Target, a DNA (cytosine-5-)-methyltransferase from Eubacteriales (possibly one domain of it): MLVAENVRGFDKLEKNAELFKVFLKNFYNAWGLEARETIKPISVKYVKEKGGNPYLRFDYEMYGKKEWLHVTGSGTWY
Starting binder, a minibinder of 85 residues: GKPLSKREKRILKRALKKSPEARKVLRELFKDYAKAKTTKEKGLAAMEILKELNKAFPHSPEVNKIINKGGGSPEFMNFVASVLQ

Predicted complex (target, then binder):
Amino acid sequence: MLVAENVRGFDKLEKNAELFKVFLKNFYNAWGLEARETIKPISVKYVKEKGGNPYLRFDYEMYGKKEWLHVTGSGTWY
Amino acid sequence: GKPLSKREKRILKRALKKSPEARKVLRELFKDYAKAKTTKEKGLAAMEILKELNKAFPHSPEVNKIINKGGGSPEFMNFVASVLQ
């Protein structure tokens, strides 16, 4: 079970903390038990690029491979 | 992952039919998925497939939600593979 509050950068999310909690639950549940055991969160941060919609950047490792994704408004990601 | 409804399956199938370049890349990734023999290899292959699916629909929230719901499950992988044939 992943704890959102322990992810590096969580304490800087302020109002976006609840979005990250919803995302992390959804993301964890998208995978089977063996895959879930390999998920290692690295960091989360708020990103607002000029001319772009804001998102949370979530960096993680799964099966030993480093990846990242965009967390968007309803706890979905791409 | 969770089972998709018939409506969710239709939405994703329709979206993939409109994305011929995504279908081409995904067909190649599914060759790796089919050849994978270990849980780790299957998992890594599923990660690449999900990455490509999300890359194909970065501004389609309804499609992203369906992909997120299906996740890395074998059921979802088999459904997507069937759409690509």

All structures and binding effects described here were computed; nothing was measured. Each mutant was built on the current lead, the best design up to that point, and replaced it only if it was predicted to bind better.

The site on the target combined helix residues N29, A30 and E34, loop residues W31 and Y63, and strand residues M62, K65, E67, T76, W77 and Y78. In the starting model, the third helix of the binder covered much of it. Binder L44 and K40 lay against target Y63, while A46, M47 and L50 met W31. Binder E48 and K51 formed salt bridges with target K65 and E67, respectively. In the fourth helix, binder N68 hydrogen-bonded to the backbone of W77. At the chain's start, G1 made backbone hydrogen bonds with N29 and A30, and the loop residue G72 made another with A30.

**Mutant 1: position 65**

The mutation was K to N at position 65 in the binder's fourth helix, where the lysine side chain rested against target T76. Computed binding went up, and N65 entered the current lead. The asparagine stayed against T76 and added a hydrogen bond to it. A small polar side chain probably suited this polar threonine.

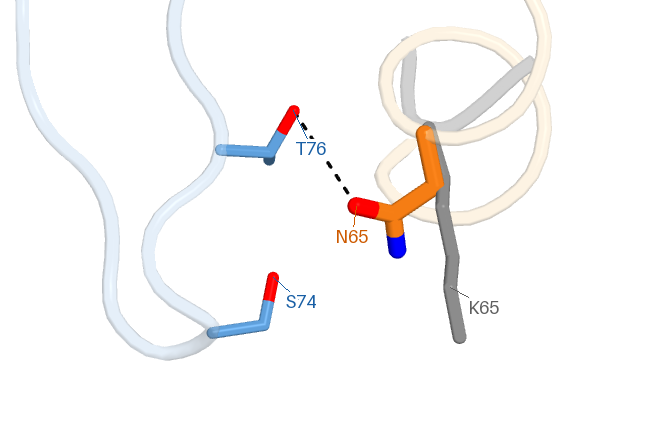
Binder position 65 after K to N, with the old side chain in gray, the new one in orange and target residues S74 and T76 in blue. The close-ups each come from a single predicted structure, whose polar contacts are dashed; the description keeps to bonds found in a majority of the models.

**Mutant 2: positions 24, 58 and 61**

Three mutations came together: K to E at position 24, P to R at position 58 and P to E at position 61. K24 had no steady contact with the target, P58 sat on Y78, and P61 only grazed T76. The trio was predicted to improve binding, and all three were carried forward. E61 now hydrogen-bonded to the side chain and backbone of target S74 and lay against T76; R58 kept Y78, and E24 remained without contact. The new polar contacts of E61 may have helped, though its share cannot be separated.

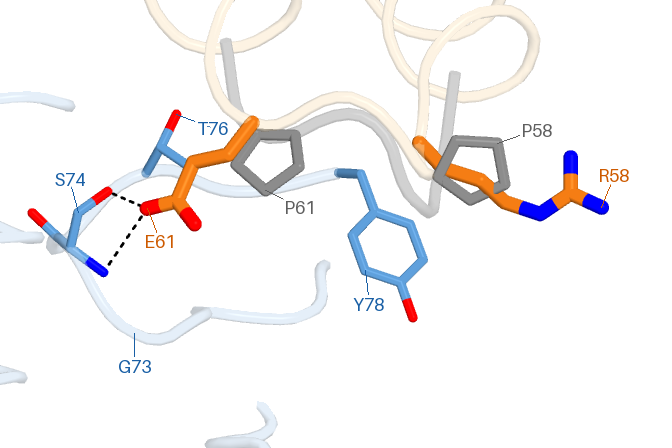
Binder positions 58 and 61 after P to R and P to E, near target G73, S74, T76 and Y78.

**Mutant 3: positions 44, 46 and 51**

The third helix received L to F at position 44, A to F at position 46 and K to N at position 51. L44 had covered target Y63 and K65, A46 had touched W31, and K51 had paired with E67. Computed binding went down, so the current lead stood. F44 kept both neighbors, but F46 had only marginal contact with W31 and N51 lost the salt bridge. Binder E48 also lost its salt bridge with target K65. Weaker charge pairing is a plausible cause.

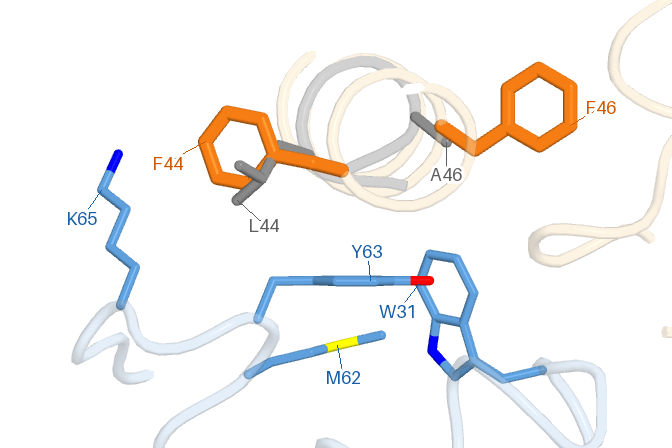
Binder positions 44 and 46 after L to F and A to F, near target W31, M62, Y63 and K65.

**Mutant 4: positions 54, 61 and 68**

This mutant combined N to I at position 54, E to K at position 61 and N to M at position 68. In the current lead, N54 lay on target Y78, E61 hydrogen-bonded to S74, and N68 hydrogen-bonded to T76 and W77. The combination was predicted to impair binding severely and was dropped. The model gave no reliable placement, so no new contacts can be described. Two polar side chains had become nonpolar and one had reversed its charge, which may have cost hydrogen bonds.

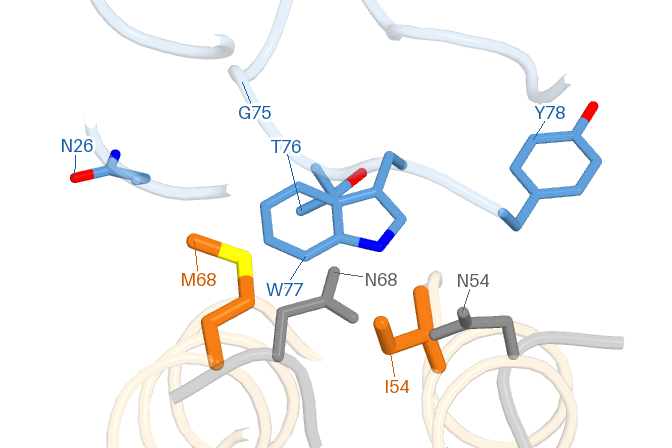
Binder positions 54 and 68 after N to I and N to M, near target N26, G75, T76, W77 and Y78.

**Mutant 5: positions 54, 72 and 73**

Here N to L at position 54 joined G to S at position 72 and S to T at position 73. N54 covered target Y78, G72 made a backbone hydrogen bond with A30, and S73 was at the edge of contact with A30. The mutant was predicted to bind less well than the current lead, which was kept. L54 still covered Y78, and S72 even gained contacts with W31 and the backbone of G32. Elsewhere, binder N65 and N68 lost hydrogen bonds to target T76, a possible reason for the decline.

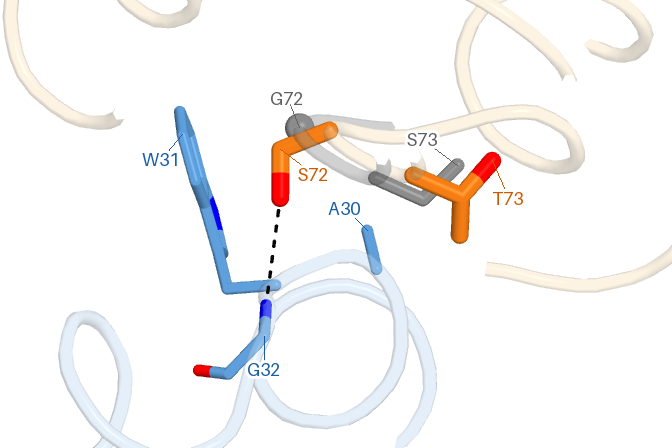
Binder positions 72 and 73 after G to S and S to T, near target A30, W31 and G32.

**Mutant 6: positions 40, 44 and 58**

The mutations were K to R at position 40, L to P at position 44 and R to D at position 58. K40 and L44 both lay against target Y63, L44 also reached K65, and R58 rested on Y78. Computed binding went down sharply, and none of the three was kept. R40 and P44 still met Y63, but D58 lost Y78, and the salt bridge between binder E48 and target K65 disappeared. Those two losses may account for much of the drop.

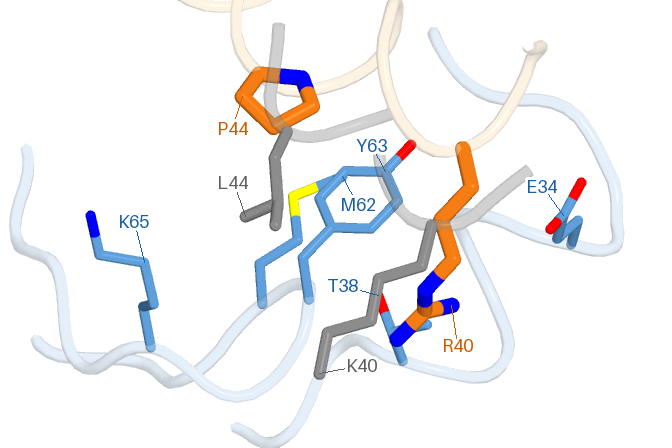
Binder positions 40 and 44 after K to R and L to P, near target E34, T38, M62, Y63 and K65.

**Mutant 7: positions 1, 61 and 72**

G to R at position 1, E to L at position 61 and G to S at position 72 were introduced together. G1 held N29 and A30 through its backbone, E61 hydrogen-bonded to S74, and G72 bonded to A30 through its backbone. A large fall in computed binding followed, leaving the current lead in place. R1 lost its backbone bonds and sat near target R36, a like charge. L61 kept T76 but not the bonds to S74, whereas S72 gained W31 and G32. Repulsion at R36 and the lost polar contacts are likely contributors.

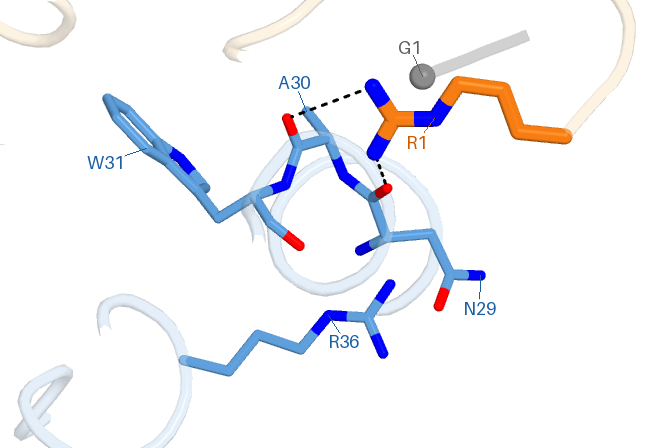
Binder position 1 after G to R, with the old binder laid onto the new pose, near target N29, A30, W31 and R36.

**Mutant 8: positions 46 and 65**

A to V at position 46 was paired with N to K at position 65, which restored the starting residue there. A46 touched target W31, and N65 hydrogen-bonded to T76. Computed binding went up, and both mutations joined the current lead. V46 stayed on W31; K65 kept its contact with T76 but lost the hydrogen bond. Binder N64 now hydrogen-bonded to T76 and to the backbone of W77. Valine's larger nonpolar surface may suit W31, though the pair was not tested separately.

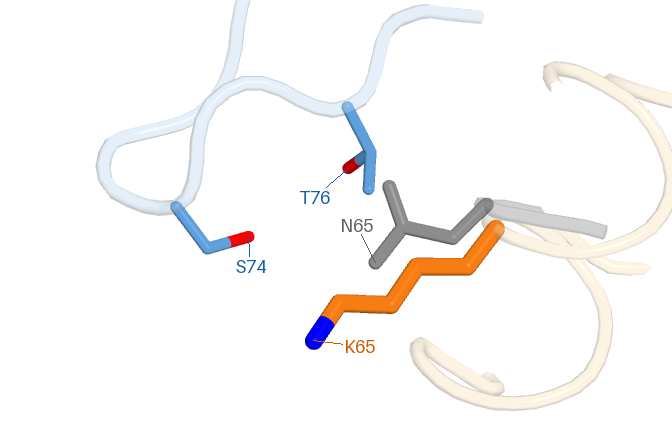
Binder position 65 after N to K, near target S74 and T76.

**Mutant 9: positions 44, 50 and 58**

This mutant carried L to M at position 44, L to R at position 50 and R to E at position 58. L44 covered target Y63 and K65, L50 met W31, and R58 lay on Y78. It was predicted to impair binding, so the current lead did not change. M44 lost K65, while R50 and E58 kept their aromatic partners. Binder N64 lost its hydrogen bonds to T76 and W77, which may have outweighed a new one from E61 to target T72.

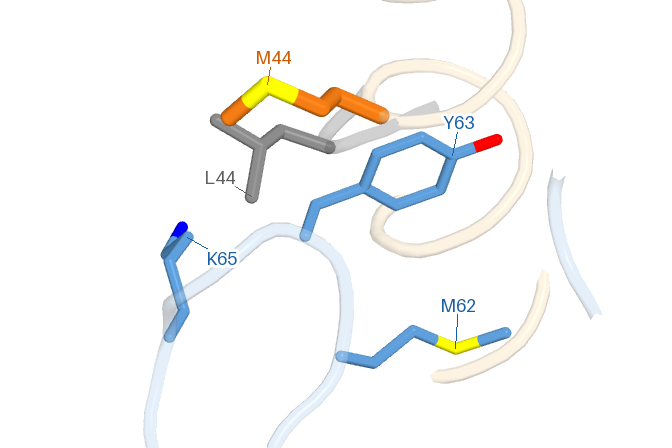
Binder position 44 after L to M, near target M62, Y63 and K65.

**Mutant 10: positions 2, 52 and 77**

K to S at position 2, E to Y at position 52 and M to L at position 77 all fell where the binder had no steady contact with the target. The trio was predicted to improve binding and was carried forward whole. None of the new residues touched the target either, so the contacts do not explain the gain.

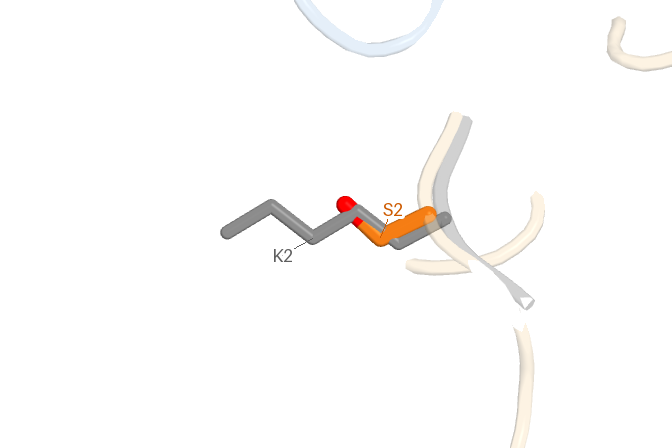
Binder position 2 after K to S, with no target residue close enough to be drawn.

**Mutant 11: position 68**

A single mutation, N to P at position 68, replaced the asparagine that lay on target W77 and hydrogen-bonded to its backbone. Computed binding went down by a large margin, and N68 was retained. P68 had no steady contact, and the whole pose shifted: G1 lost its backbone bonds to N29 and A30, and V46 came away from W31. Proline's side chain cannot form hydrogen bonds, so the anchor at W77 was probably missed.

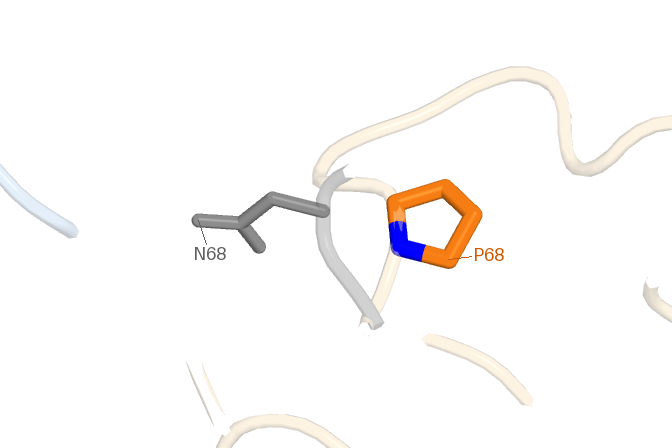
Binder position 68 after N to P, with the old binder laid onto the new pose and no target residue close enough to be drawn.

**Mutant 12: positions 44, 54 and 68**

L to F at position 44, N to F at position 54 and N to A at position 68 were combined. L44 covered target Y63 and K65, N54 lay on Y78, and N68 held the backbone of W77. The result was a steep predicted loss of binding, and the current lead remained. The complex could not be placed with confidence, so contacts offer no explanation. Alanine cannot replace the side-chain hydrogen bond of N68, which may be part of the problem.

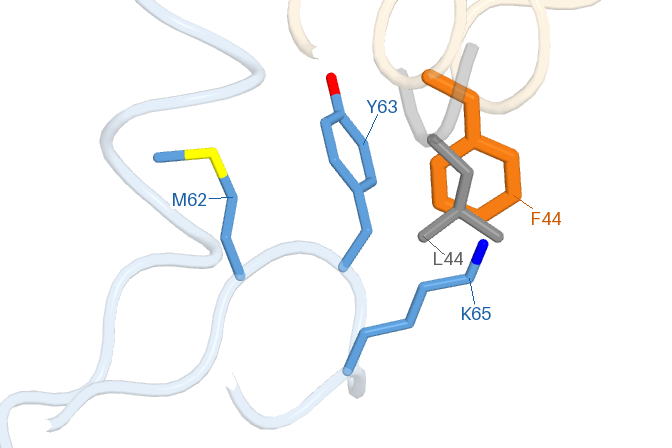
Binder position 44 after L to F, near target M62, Y63 and K65.

**Mutant 13: positions 50, 58 and 65**

The changes were L to F at position 50, R to V at position 58 and K to L at position 65. Their old partners on the target were W31, Y78 and T76, respectively. Computed binding went down greatly, and the mutant was set aside. Yet all three new side chains kept those partners, and F50 reached W77 as well. The listed contacts therefore leave the drop unexplained.

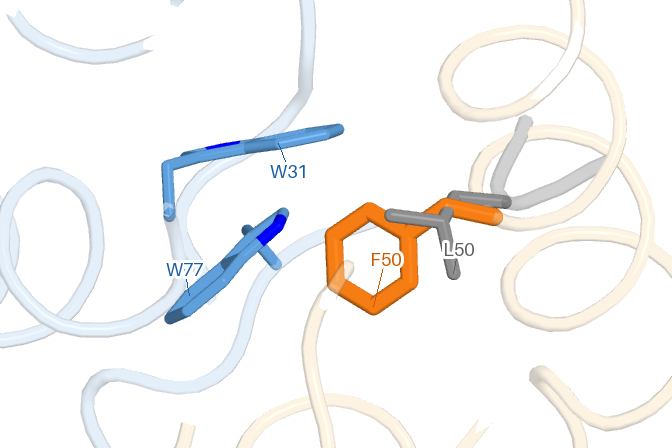
Binder position 50 after L to F, near target W31 and W77.

**Mutant 14: positions 40, 47 and 64**

K to L at position 40, M to Q at position 47 and N to K at position 64 were made together. K40 lay on target Y63; M47 covered W31, M62 and Y63; N64 hydrogen-bonded to T76 and the backbone of W77. The mutant was predicted to bind far less well, and the current lead stayed. L40 kept Y63, but Q47 lost it. K64 exchanged its old hydrogen bonds for one to T72. Polar glutamine was probably a poorer match than methionine for this largely nonpolar patch.

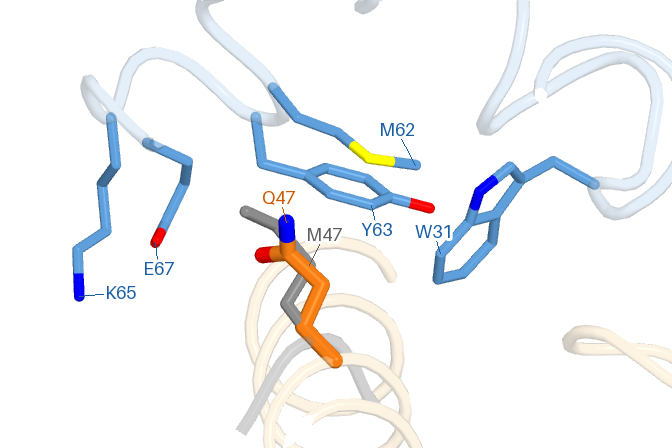
Binder position 47 after M to Q, near target W31, M62, Y63, K65 and E67.

**Mutant 15: positions 64 and 68**

N to H at position 64 and N to Y at position 68 replaced two neighboring asparagines, both hydrogen-bonded to the backbone of target W77. Predicted binding collapsed, and both asparagines were kept. No trustworthy pose emerged from which to read contacts. The bulkier rings may have fitted poorly, but the model cannot confirm this.

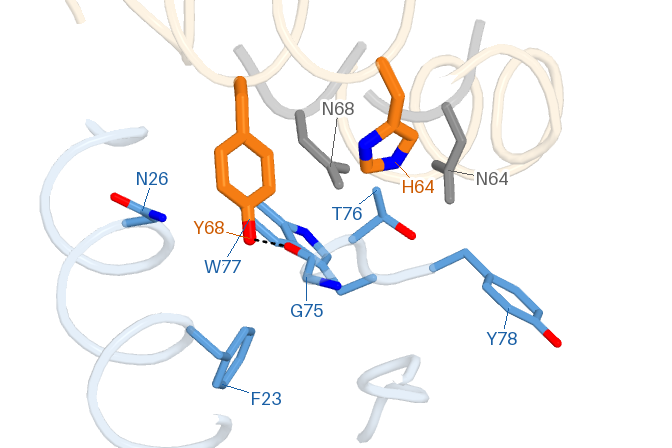
Binder positions 64 and 68 after N to H and N to Y, near target F23, N26, G75, T76, W77 and Y78.

**Mutant 16: positions 48 and 54**

E to H at position 48 accompanied N to K at position 54. E48 formed a salt bridge with target K65, and N54 rested on Y78. Computed binding went down markedly, so neither mutation was adopted. H48 made only slight contact with K65, while K54 covered both W77 and Y78. Losing the negative charge opposite K65 is the likeliest cause.

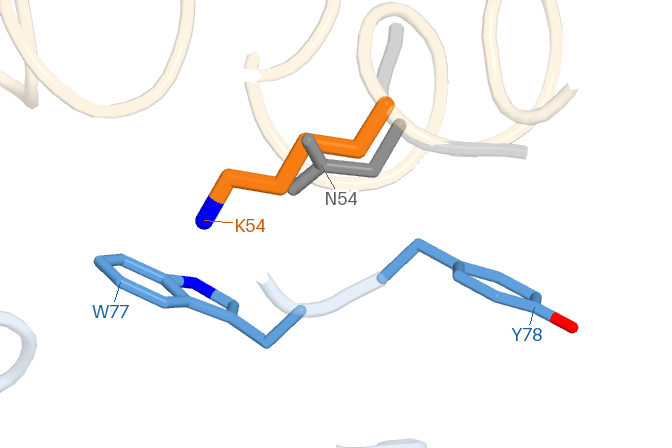
Binder position 54 after N to K, near target W77 and Y78.

**Mutant 17: positions 27, 46 and 54**

R to K at position 27, V to A at position 46 and N to H at position 54 made up this mutant. R27 had no steady target contact, V46 met target W31, and N54 lay on Y78. The set was predicted to impair binding, and the current lead held. A46 and H54 kept their partners, and K27 still touched nothing. Alanine's smaller nonpolar surface against W31 may have contributed.

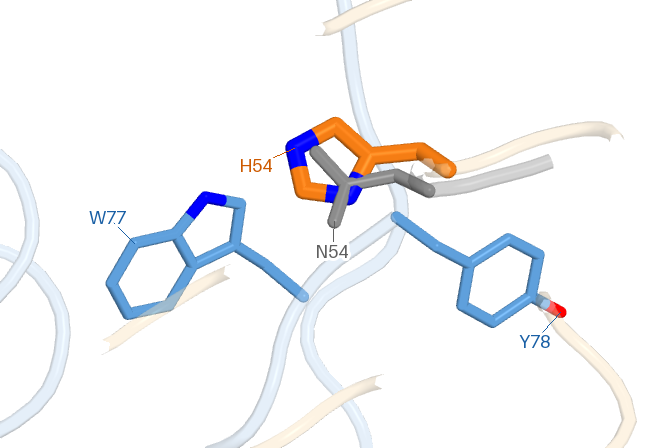
Binder position 54 after N to H, near target W77 and Y78.

**Mutant 18: positions 40 and 64**

K to L at position 40 was combined with N to R at position 64. K40 lay on target Y63, and N64 hydrogen-bonded to T76 and the backbone of W77. Computed binding went down, and the current lead was unchanged. L40 stayed on Y63. R64 kept the bond to T76 and spread over W77 and Y78, but lost the bond to the W77 backbone, a possible reason for the decline.

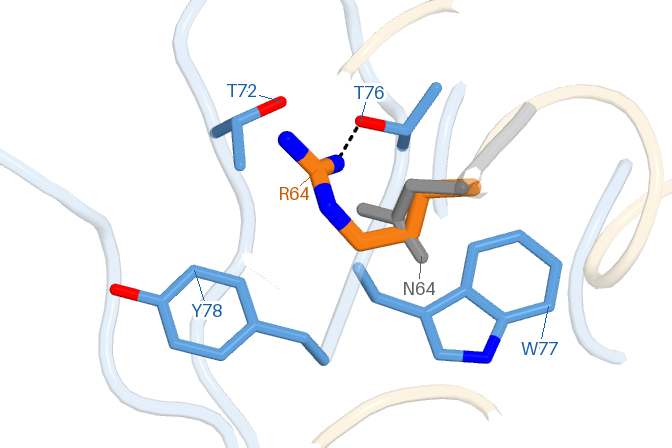
Binder position 64 after N to R, near target T72, T76, W77 and Y78.

**Final design**

The best design was therefore mutant 10, predicted to bind far better than the starting binder: GSPLSKREKRILKRALKKSPEAREVLRELFKDYAKAKTTKEKGLAVMEILKYLNKAFRHSEEVNKIINKGGGSPEFLNFVASVLQ

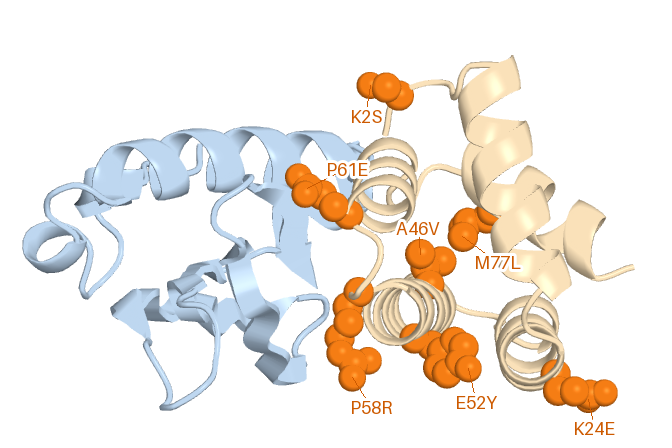
The whole final complex, with the target in pale blue, the binder in pale orange and the side chains that differ from the start as orange spheres.

**What this target wants from a binder**

The predictions favor a nonpolar face on the third helix. Leucine at 44 and 50 and methionine at 47 served the patch around target W31, M62 and Y63, and valine at 46 appeared in the better designs. Phenylalanine at 44, 46 or 50, arginine at 50 and glutamine at 47 came only in mutants that lost ground.

Charge should be matched beside that face: glutamate at 48 opposite target K65, and lysine at 51 opposite E67. Lysine at 40 is the safer choice near Y63.

Asparagine is favored at 54, 64 and 68. The case is firmest at 68, where proline alone was very costly; the other replacements there, and all those at 54 and 64, were tested in combinations. Simply covering Y78 was not enough, since several losing residues at 54 did so.

Glutamate at 61 suits target S74, while lysine and leucine there accompanied large losses. Arginine at 58 is preferred over aspartate, glutamate or valine, again from combined mutations. Position 65 is less settled, because both lysine and asparagine appeared in improved designs.

Glycine at 1 is best left alone, with its backbone bonds to N29 and A30 intact and no positive charge near R36. Glycine at 72 also looks safer than serine, despite serine's extra contacts. Finally, the gain from positions 2, 52 and 77 shows that changes away from the interface can matter to the prediction, for reasons the contacts do not reveal.